# Nanobody edits against a phosphopantetheine attachment site

The surface covered by this nanobody was a mostly helical face of a phosphopantetheine attachment site domain from Streptosporangiaceae. It held exposed aliphatic side chains, bordered by polar and charged residues and a short loop.

Target sequence: MSKDLSQEKVVEGLTGFVRERFLSGDGTGFDEHTPLLAWGILTSLNSAILLNHIAREYGVAVPMERVDEVSFRDVRSIAAMICESAETTA

Starting nanobody: EVQLVESGGGLVQPGGSLTLSCAASGFTFSDALMAWYRQAPGKKRELVAYIFTVGVADYMKSVKGRFTISRDNAKNSVYLQMNSLRAEDTAVYYCAADDYSRKEVYWGQGTLVTVSS

Folding the sequences together gives this model.
């Protein structure tokens, strides 16, 4: 069953999740353009946690090999990937 | 009172197999991401495999096809079946849990796997 996803809803949700779980709720200066991998926000553990969240909340099972500087550069890149994947894997 | 207790480690020859187990208590196991990490001497701890709350699993590249992670929510346990073991698999293996509802990460004490002739 496909989930009906809006990219703006996904951006908002992911931004909040990253701020809460990976930045201890103190995301001063953090937004949907902040580099996640380059700035060390997505470690191997944080990546697995994020992928579990994506599967749970958006119904998209993203393989760890997709965690790269293209798809996981920032929240907007992830949201675009989620919305595209939901269209093809739902 | 959260506990993750790993077992099943030991000495095994190259090409051999081992099954690691991790028994969990003190949190809602079925709502947790479960993972196995390992740390070899002189190396950084690395993610080996994980299994989502919805049962989907993934693996690091070097262990795909050789290792299988599984979970049994009725027994509050996660397993790592390790086949075709190689010397580079020698490490202390750690069970980890991300408690989604409490937003906390828990770690076990580790179990040693030695792959040697």
């Amino acid at each position: 069953m496909s989930k009906d996803l809006s990219q703006e809803k996904v951006v908002e949700g992911l931004t909040g999740f990253v701020r809460e779980r990976f930045l201890s709720g103190d995301g001063t200066g953090f937004d949907e353009h902040t580099p996640l991998l380059a700035w060390g926000i997505l470690t191997s553990l944080n990546s697995a946690i994020l992928l579990n969240h994506i599967a749970r909340e958006y119904g998209v099972a993203v393989p760890m090999e997709r965690v790269d500087e293209v798809s996981f550069r920032d929240v907007r890149s992830i949201a675009a990937m989620i919305c595209e994947s939901a269209e093809t894997t739902a | 009172e959260v506990q993750l207790v790993e077992s099943g480690g030991g000495l095994v020859q190259p090409g051999g197999s081992l099954t690691l187990s991790c028994a969990a208590s003190g949190f809602t196991f079925s709502d947790a991401l479960m993972a196995w990490y390992r740390q070899a001497p002189g190396k950084k701890r690395e993610l080996v495999a994980y299994i989502f709350t919805v049962g989907v699993a993934d693996y690091m590249k070097s262990v795909k096809g050789r290792f299988t992670i599984s979970r049994d929510n009725a027994k509050n346990s996660v397993y790592l079946q390790m086949n075709s073991l190689r010397a580079e698999d020698t490490a202390v293996y750690y069970c980890a849990a991300d408690d989604y509802s409490r937003k906390e990460v828990y770690w076990g004490q580790g179990t040693l796997v030695t792959v040697s002739s």

All structures and binding outcomes here were computed, and none was measured experimentally. Residues are numbered sequentially along each chain, without an antibody numbering scheme. Each step edited the incumbent, meaning the best design up to that point, and was compared with it.

## Step 1: M34R and F52L

When it came to M34R with F52L, predicted binding got better. In CDR2, F52 had rested against target L51, N52 and A55, whereas the smaller leucine touched only N52. CDR1 position 34 had no steady target contact in either form, and binder Y100 gained packing against target E57. Leucine may have fitted the helix more comfortably, but this step could not separate the edits. Both were carried forward.

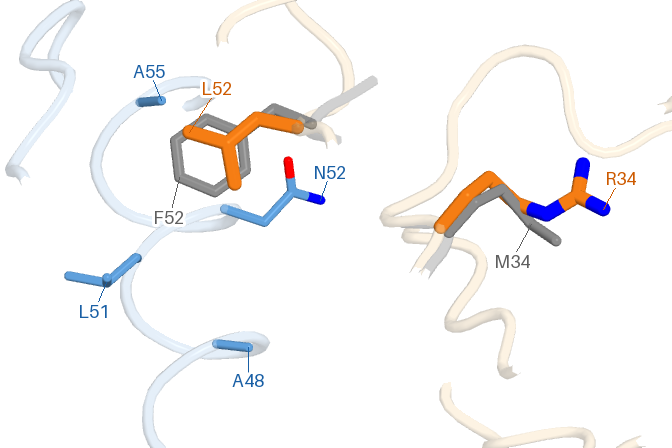
F52L and M34R near target L51, N52 and A55, with old side chains in gray, new ones in orange and target residues in blue. In every panel, a dashed line is a polar contact in that particular model; the description keeps to bonds found in a majority of the models.

## Step 2: L52F and S101Y

The variant with L52F and S101Y was predicted to be a far weaker binder than the incumbent. Binder L52 had touched target N52, while S101 in CDR3 had no lasting contact. The variant could not be placed reliably on the target, so no new contacts were available to explain the drop. Neither edit was kept.

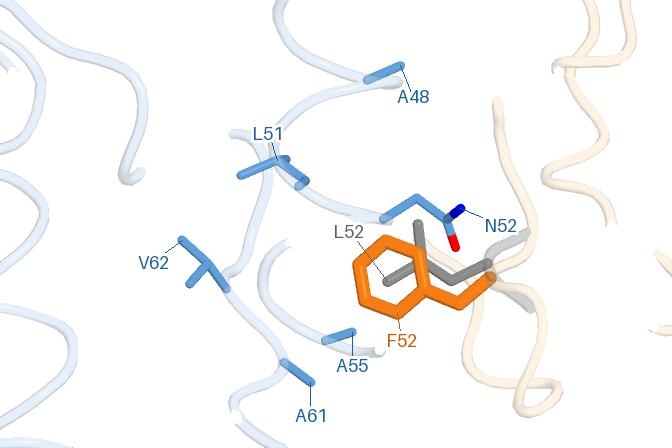
L52F beside target L51, N52 and A55.

## Step 3: A57P and S101Y

The computed outcome of A57P with S101Y was improved engagement of the target. P57 in CDR2, like the alanine, made no steady contact, and Y101 only grazed target R56. Elsewhere, binder Y37 gained a hydrogen bond to target S44, and binder T53 and M60 settled against target R56 and M64, although Y100 lost its packing on target E57.

Proline restricts the backbone and may have steadied CDR2, but neither edit was isolated. Both were kept, showing that Y101 was acceptable in this setting.

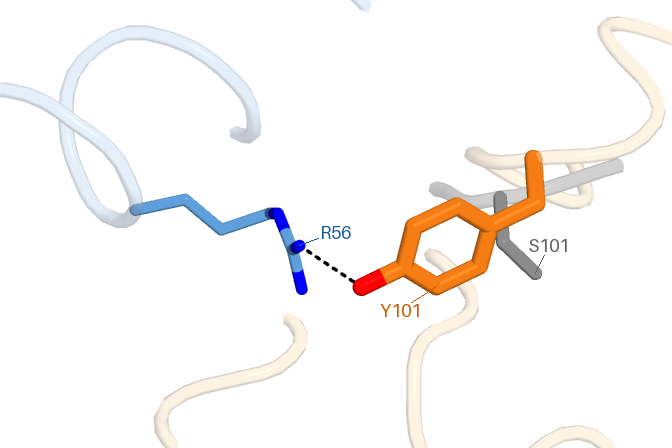
S101Y beside target R56.

## Step 4: L52Y and K103G

By prediction, L52Y with K103G left the binder holding the target far less tightly. Y52 reached target A55 as well as N52, but neighbouring T53 lost its backbone hydrogen bond to that asparagine. In CDR3, glycine traded the lysine's salt bridge to target E20, and its packing on E20 and R21, for a backbone hydrogen bond to R21. Either the lost charge pair or crowding in CDR2 could have been responsible. The pair was dropped.

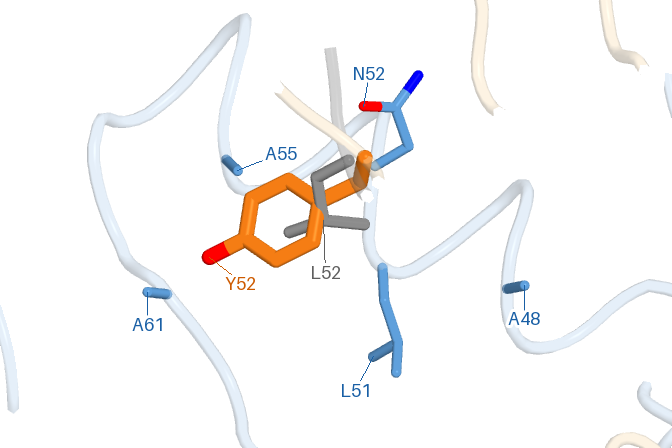
L52Y with target L51, N52 and A55.

## Step 5: L33F and Y100H

With L33F and Y100H included, the binder was expected to underperform the incumbent. In CDR1, L33 had lain against target A48, I49 and N52, and phenylalanine lost I49. In CDR3, histidine leaned on target R56 as tyrosine had. Binder Y37 also lost its hydrogen bonds to target S44 and the L45 backbone, suggesting a shift in seating. Neither edit was retained.

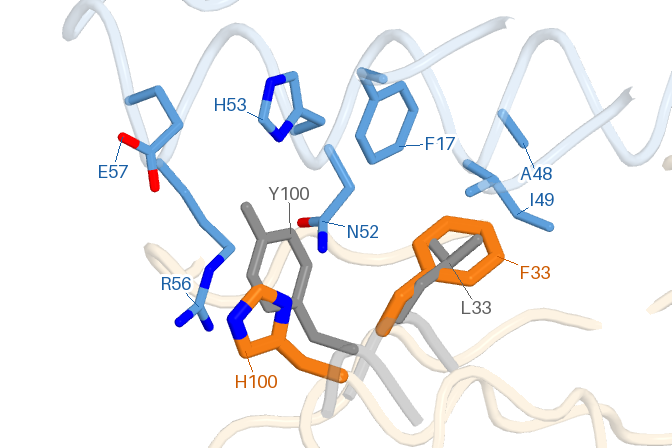
L33F and Y100H with target A48, I49, N52 and R56.

## Step 6: L33F

L33F alone amounted to a downgrade in predicted binding. The ring again missed target I49, while binder Y37 and L47 let go of target S44, and binder Y50 of target A48. This edit was thus enough to cause a loss without Y100H, perhaps because a rigid ring fitted the helix less well than branched leucine. L33 stayed.

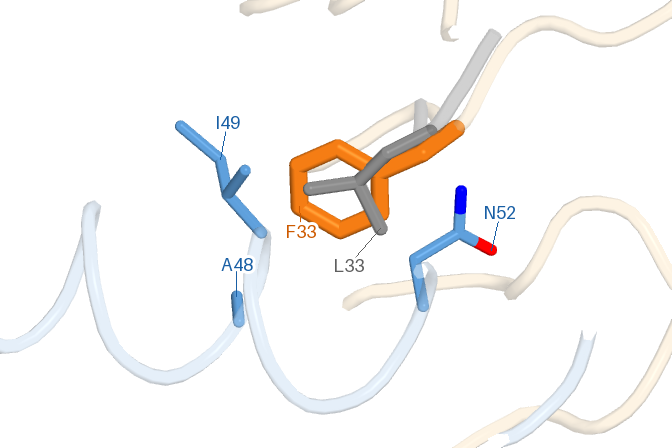
L33F against target A48, I49 and N52.

## Step 7: D98Q and Y100G

As for D98Q with Y100G, modelled binding got much worse. D98 in CDR3 had formed a salt bridge with target R21 and touched I49; neutral glutamine kept only the I49 contact. Glycine gave up the tyrosine's packing against target R56 and made a backbone hydrogen bond to R21. The missing charge, the missing ring or a looser loop could each have contributed. Both edits were discarded.

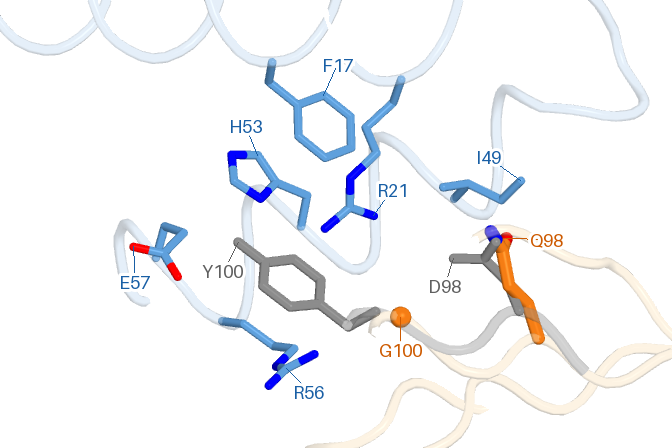
D98Q and Y100G with target R21, I49 and R56.

## Step 8: D58L

The D58L variant was computed to be a much weaker binder than the incumbent. This CDR2 aspartate had hydrogen-bonded to the backbone of target M64, which a leucine side chain cannot do. No dependable binding pose emerged, consistent with that bond helping to position the nanobody. D58 was retained.

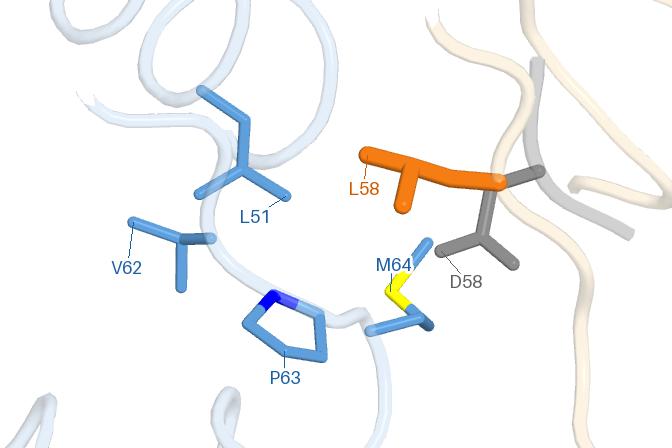
D58L near target V62, P63 and M64.

## Step 9: D58M and D99Y

The predicted outcome of D58M with D99Y was a large loss of engagement. Methionine likewise could not replace the aspartate's bond to the target M64 backbone, while D99 in CDR3 had only brushed target R21. The variant's placement was too uncertain to read contacts from. Step 8 made position 58 the likelier cause, without clearing D99Y. Neither edit went forward.

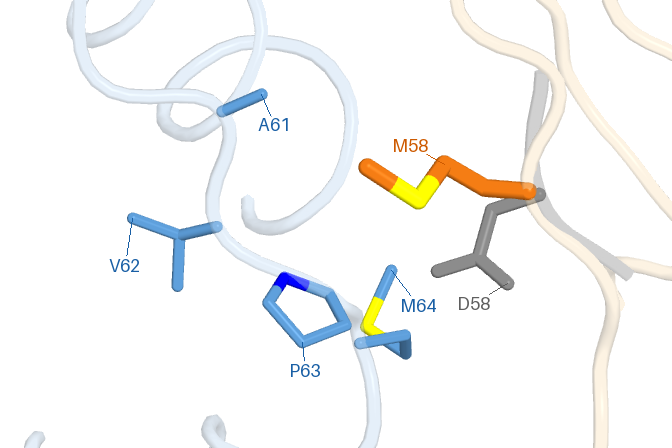
D58M beside target A61, V62, P63 and M64.

## Step 10: T53Q and Y100E

Together, T53Q and Y100E left the nanobody with a far weaker predicted hold on the target. In CDR2, Q53 kept the backbone hydrogen bond to target N52, lost threonine's other bond to it, and gained one to target R56. E100 replaced aromatic packing on that arginine with a salt bridge. Exposed charge pairs compete with water, so this one may have been poor compensation, though the contacts did not settle the cause. The incumbent stood.

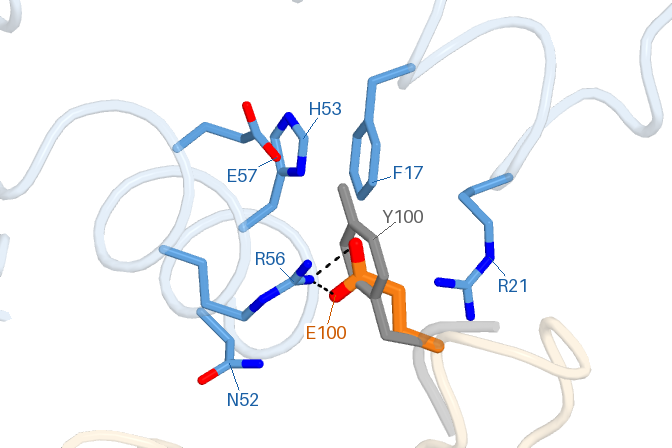
Y100E with target H53, R56 and E57.

## Step 11: Y50L

With Y50L in place, the binder was predicted to track the incumbent closely. The CDR2 tyrosine had spanned target A48 and M64, while leucine reached only A48. Binder L47 moved from target S44 to M64 and binder W107 met target L45, as the Y37 bond to target S44 and the M60 contact with target M64 disappeared. Gains and losses apparently cancelled, and Y50 stayed.

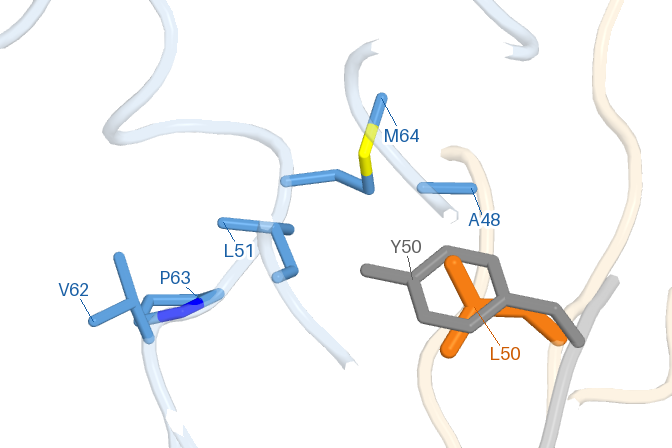
Y50L with target A48, L51 and M64.

## Step 12: R34M

R34M counted as an upgrade to modelled binding and was carried forward. Neither side chain held a steady target contact, although binder T53 gained a hydrogen bond to target R56. This position usually points into the nanobody core, where methionine should suit better than charged arginine, so the benefit was plausibly indirect. The result also suggested that step 1 had improved despite M34R.

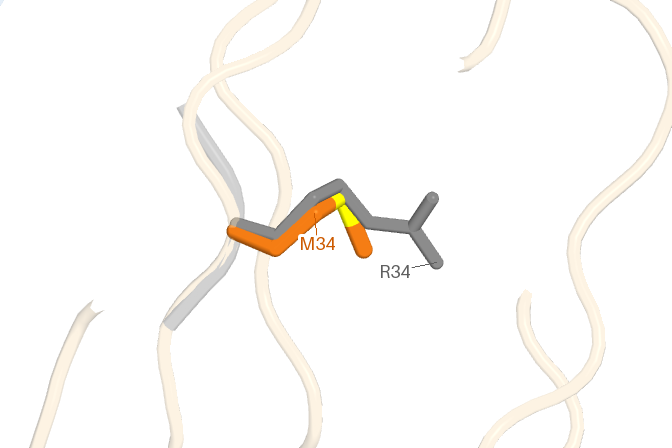
R34M in the binder, with no target residue near enough to be drawn.

## Step 13: L52Q and D98I

When it came to L52Q with D98I, predicted binding got far worse. Glutamine put a polar group where leucine had rested on target N52, and isoleucine removed the charge that had paired with target R21. No trustworthy arrangement of the complex resulted, and the two effects could not be separated. The pair was set aside.

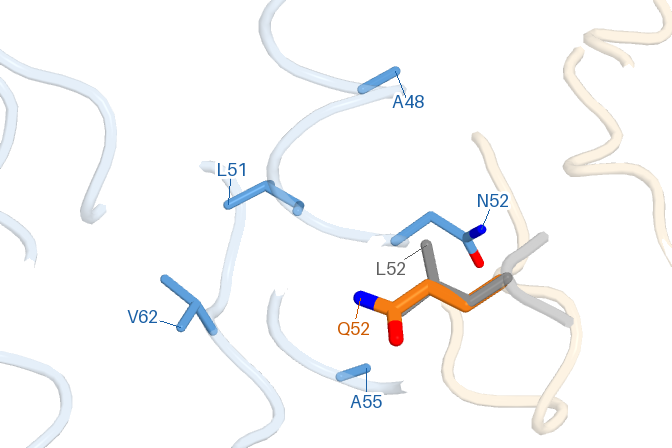
L52Q near target L51, N52 and A55.

## Step 14: D31E and D98K

The variant carrying D31E and D98K was expected to be a far weaker binder than the incumbent. D31 in CDR1 had scarcely reached target R56, and glutamate preserved its charge. Lysine reversed the charge facing target R21, making repulsion a plausible cause, but there was no reliable pose in which to check this. Both edits were dropped.

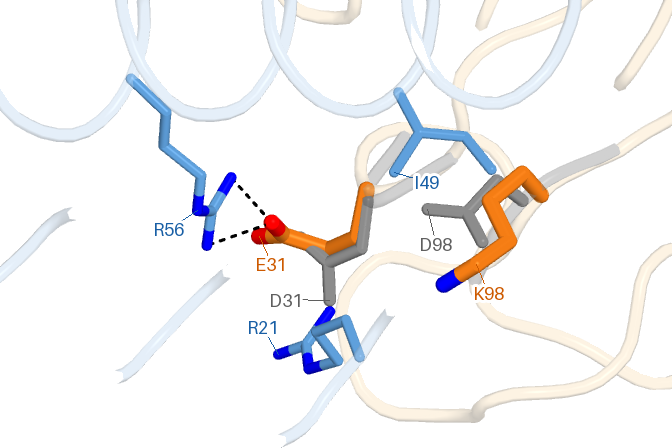
D31E and D98K with target R21, I49 and R56.

## Step 15: Y50F and D98T

The outcome of Y50F with D98T was a large loss in computed engagement. F50 kept target A48 and M64 and added L51. T98 still touched target I49, but offered R21 a hydrogen bond in place of the salt bridge. Binder K64 paired with target E65 and the CDR3 backbone bonded to target R21, while binder L33 lost target N52. The added contacts seemingly could not replace the charge at 98. Neither edit was kept.

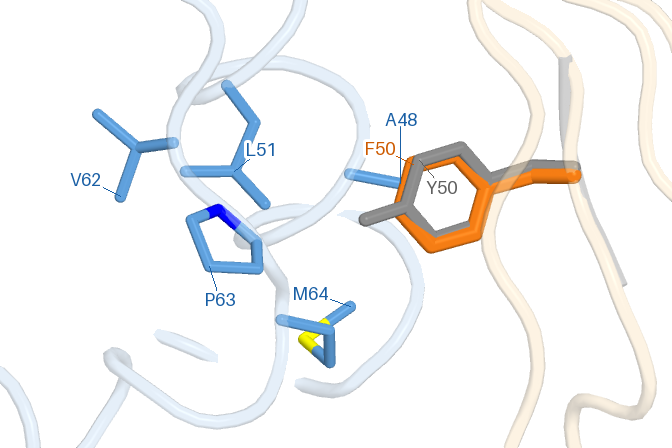
Y50F against target A48, L51 and M64.

## Step 16: D98M

On its own, D98M left the binder attached far less tightly in the prediction. Methionine lay against target L45 and I49, but the salt bridge to R21 was gone. Binder Y37 also lost its bond to target S44, and T53 its hold on target R56. This single edit gave the clearest sign that extra hydrophobic contact could not stand in for the aspartate, which was retained.

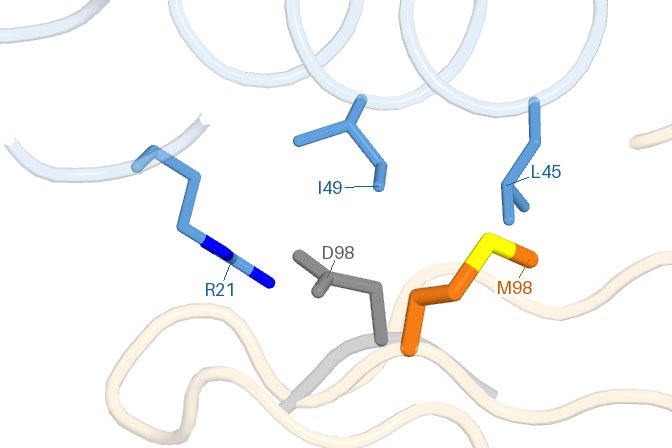
D98M with target R21, L45 and I49.

## Step 17: D98N and Y100L

With D98N and Y100L included, the binder was predicted to fall far short of the incumbent. Asparagine resembles aspartate in shape but lacks the charge that had paired with target R21. Y100 had by now been packing against target H53 and R56 and hydrogen-bonding to H53 and E57, bonds that a leucine side chain cannot make. The variant found no convincing pose, and either edit could have contributed. Both were discarded.

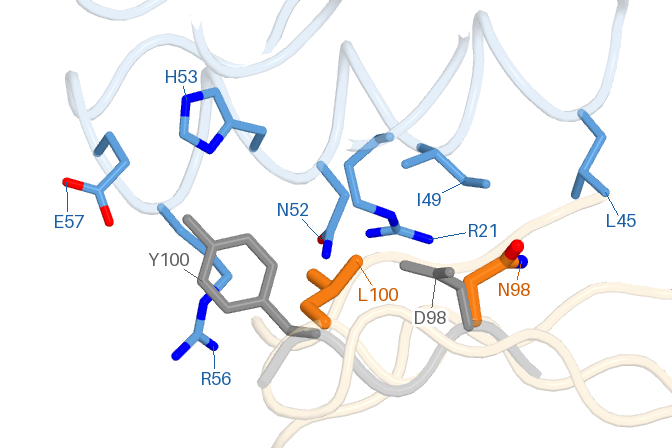
D98N and Y100L laid onto the earlier design's pose, with target R21, H53, R56 and E57.

## Step 18: V105E

V105E amounted to a large downgrade in predicted binding. The CDR3 valine had rested on target L45. Glutamate kept that contact, added target I49 and formed a salt bridge with R21, so the contacts alone did not explain the loss. Placing a carboxylate against hydrophobic residues, near the already negative binder D98, may have cost more than the bridge returned. V105 stayed.

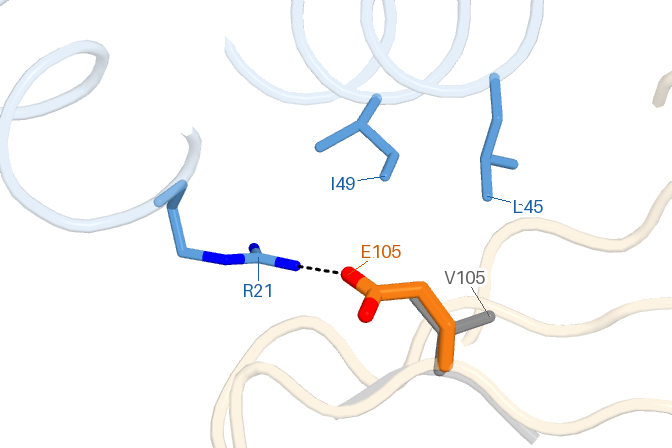
V105E with target R21, L45 and I49.

## The final design

The best design was the incumbent from step 12, which differed from the start by F52L, A57P and S101Y. It was predicted to bind far better than the starting nanobody, and its interface was modelled with confidence.

Final sequence: EVQLVESGGGLVQPGGSLTLSCAASGFTFSDALMAWYRQAPGKKRELVAYILTVGVPDYMKSVKGRFTISRDNAKNSVYLQMNSLRAEDTAVYYCAADDYYRKEVYWGQGTLVTVSS

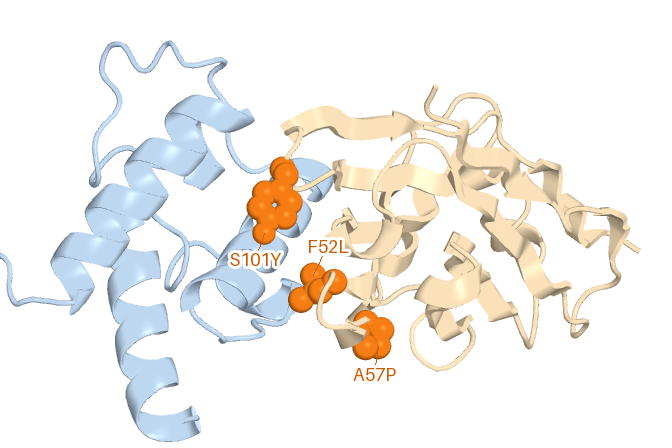
The final complex, with the target in pale blue, the binder in pale orange and side chains that differ from the start as orange spheres.

## What this target wanted from a binder

The predictions most clearly favored two binder aspartates: D98, paired with target R21, and D58, bonded to the target M64 backbone. Every variant lacking either fared far worse, including a single edit at each position.

Over target L45, A48 and I49, they favored modest aliphatic side chains, with leucine preferred to phenylalanine at binder 33 and valine to glutamate at 105. Position 50 accepted tyrosine or leucine, and position 34, away from the interface, did better as methionine than as arginine.

Support for other binder residues came only from paired edits. These were L52 and T53 against target N52, Y100 across target H53, R56 and E57, K103 opposite target E20, and P57 together with Y101. Overall, the predictions favored keeping these contacts while avoiding aromatic bulk at 33, negative charge at 105, and any trade of either aspartate for more packing.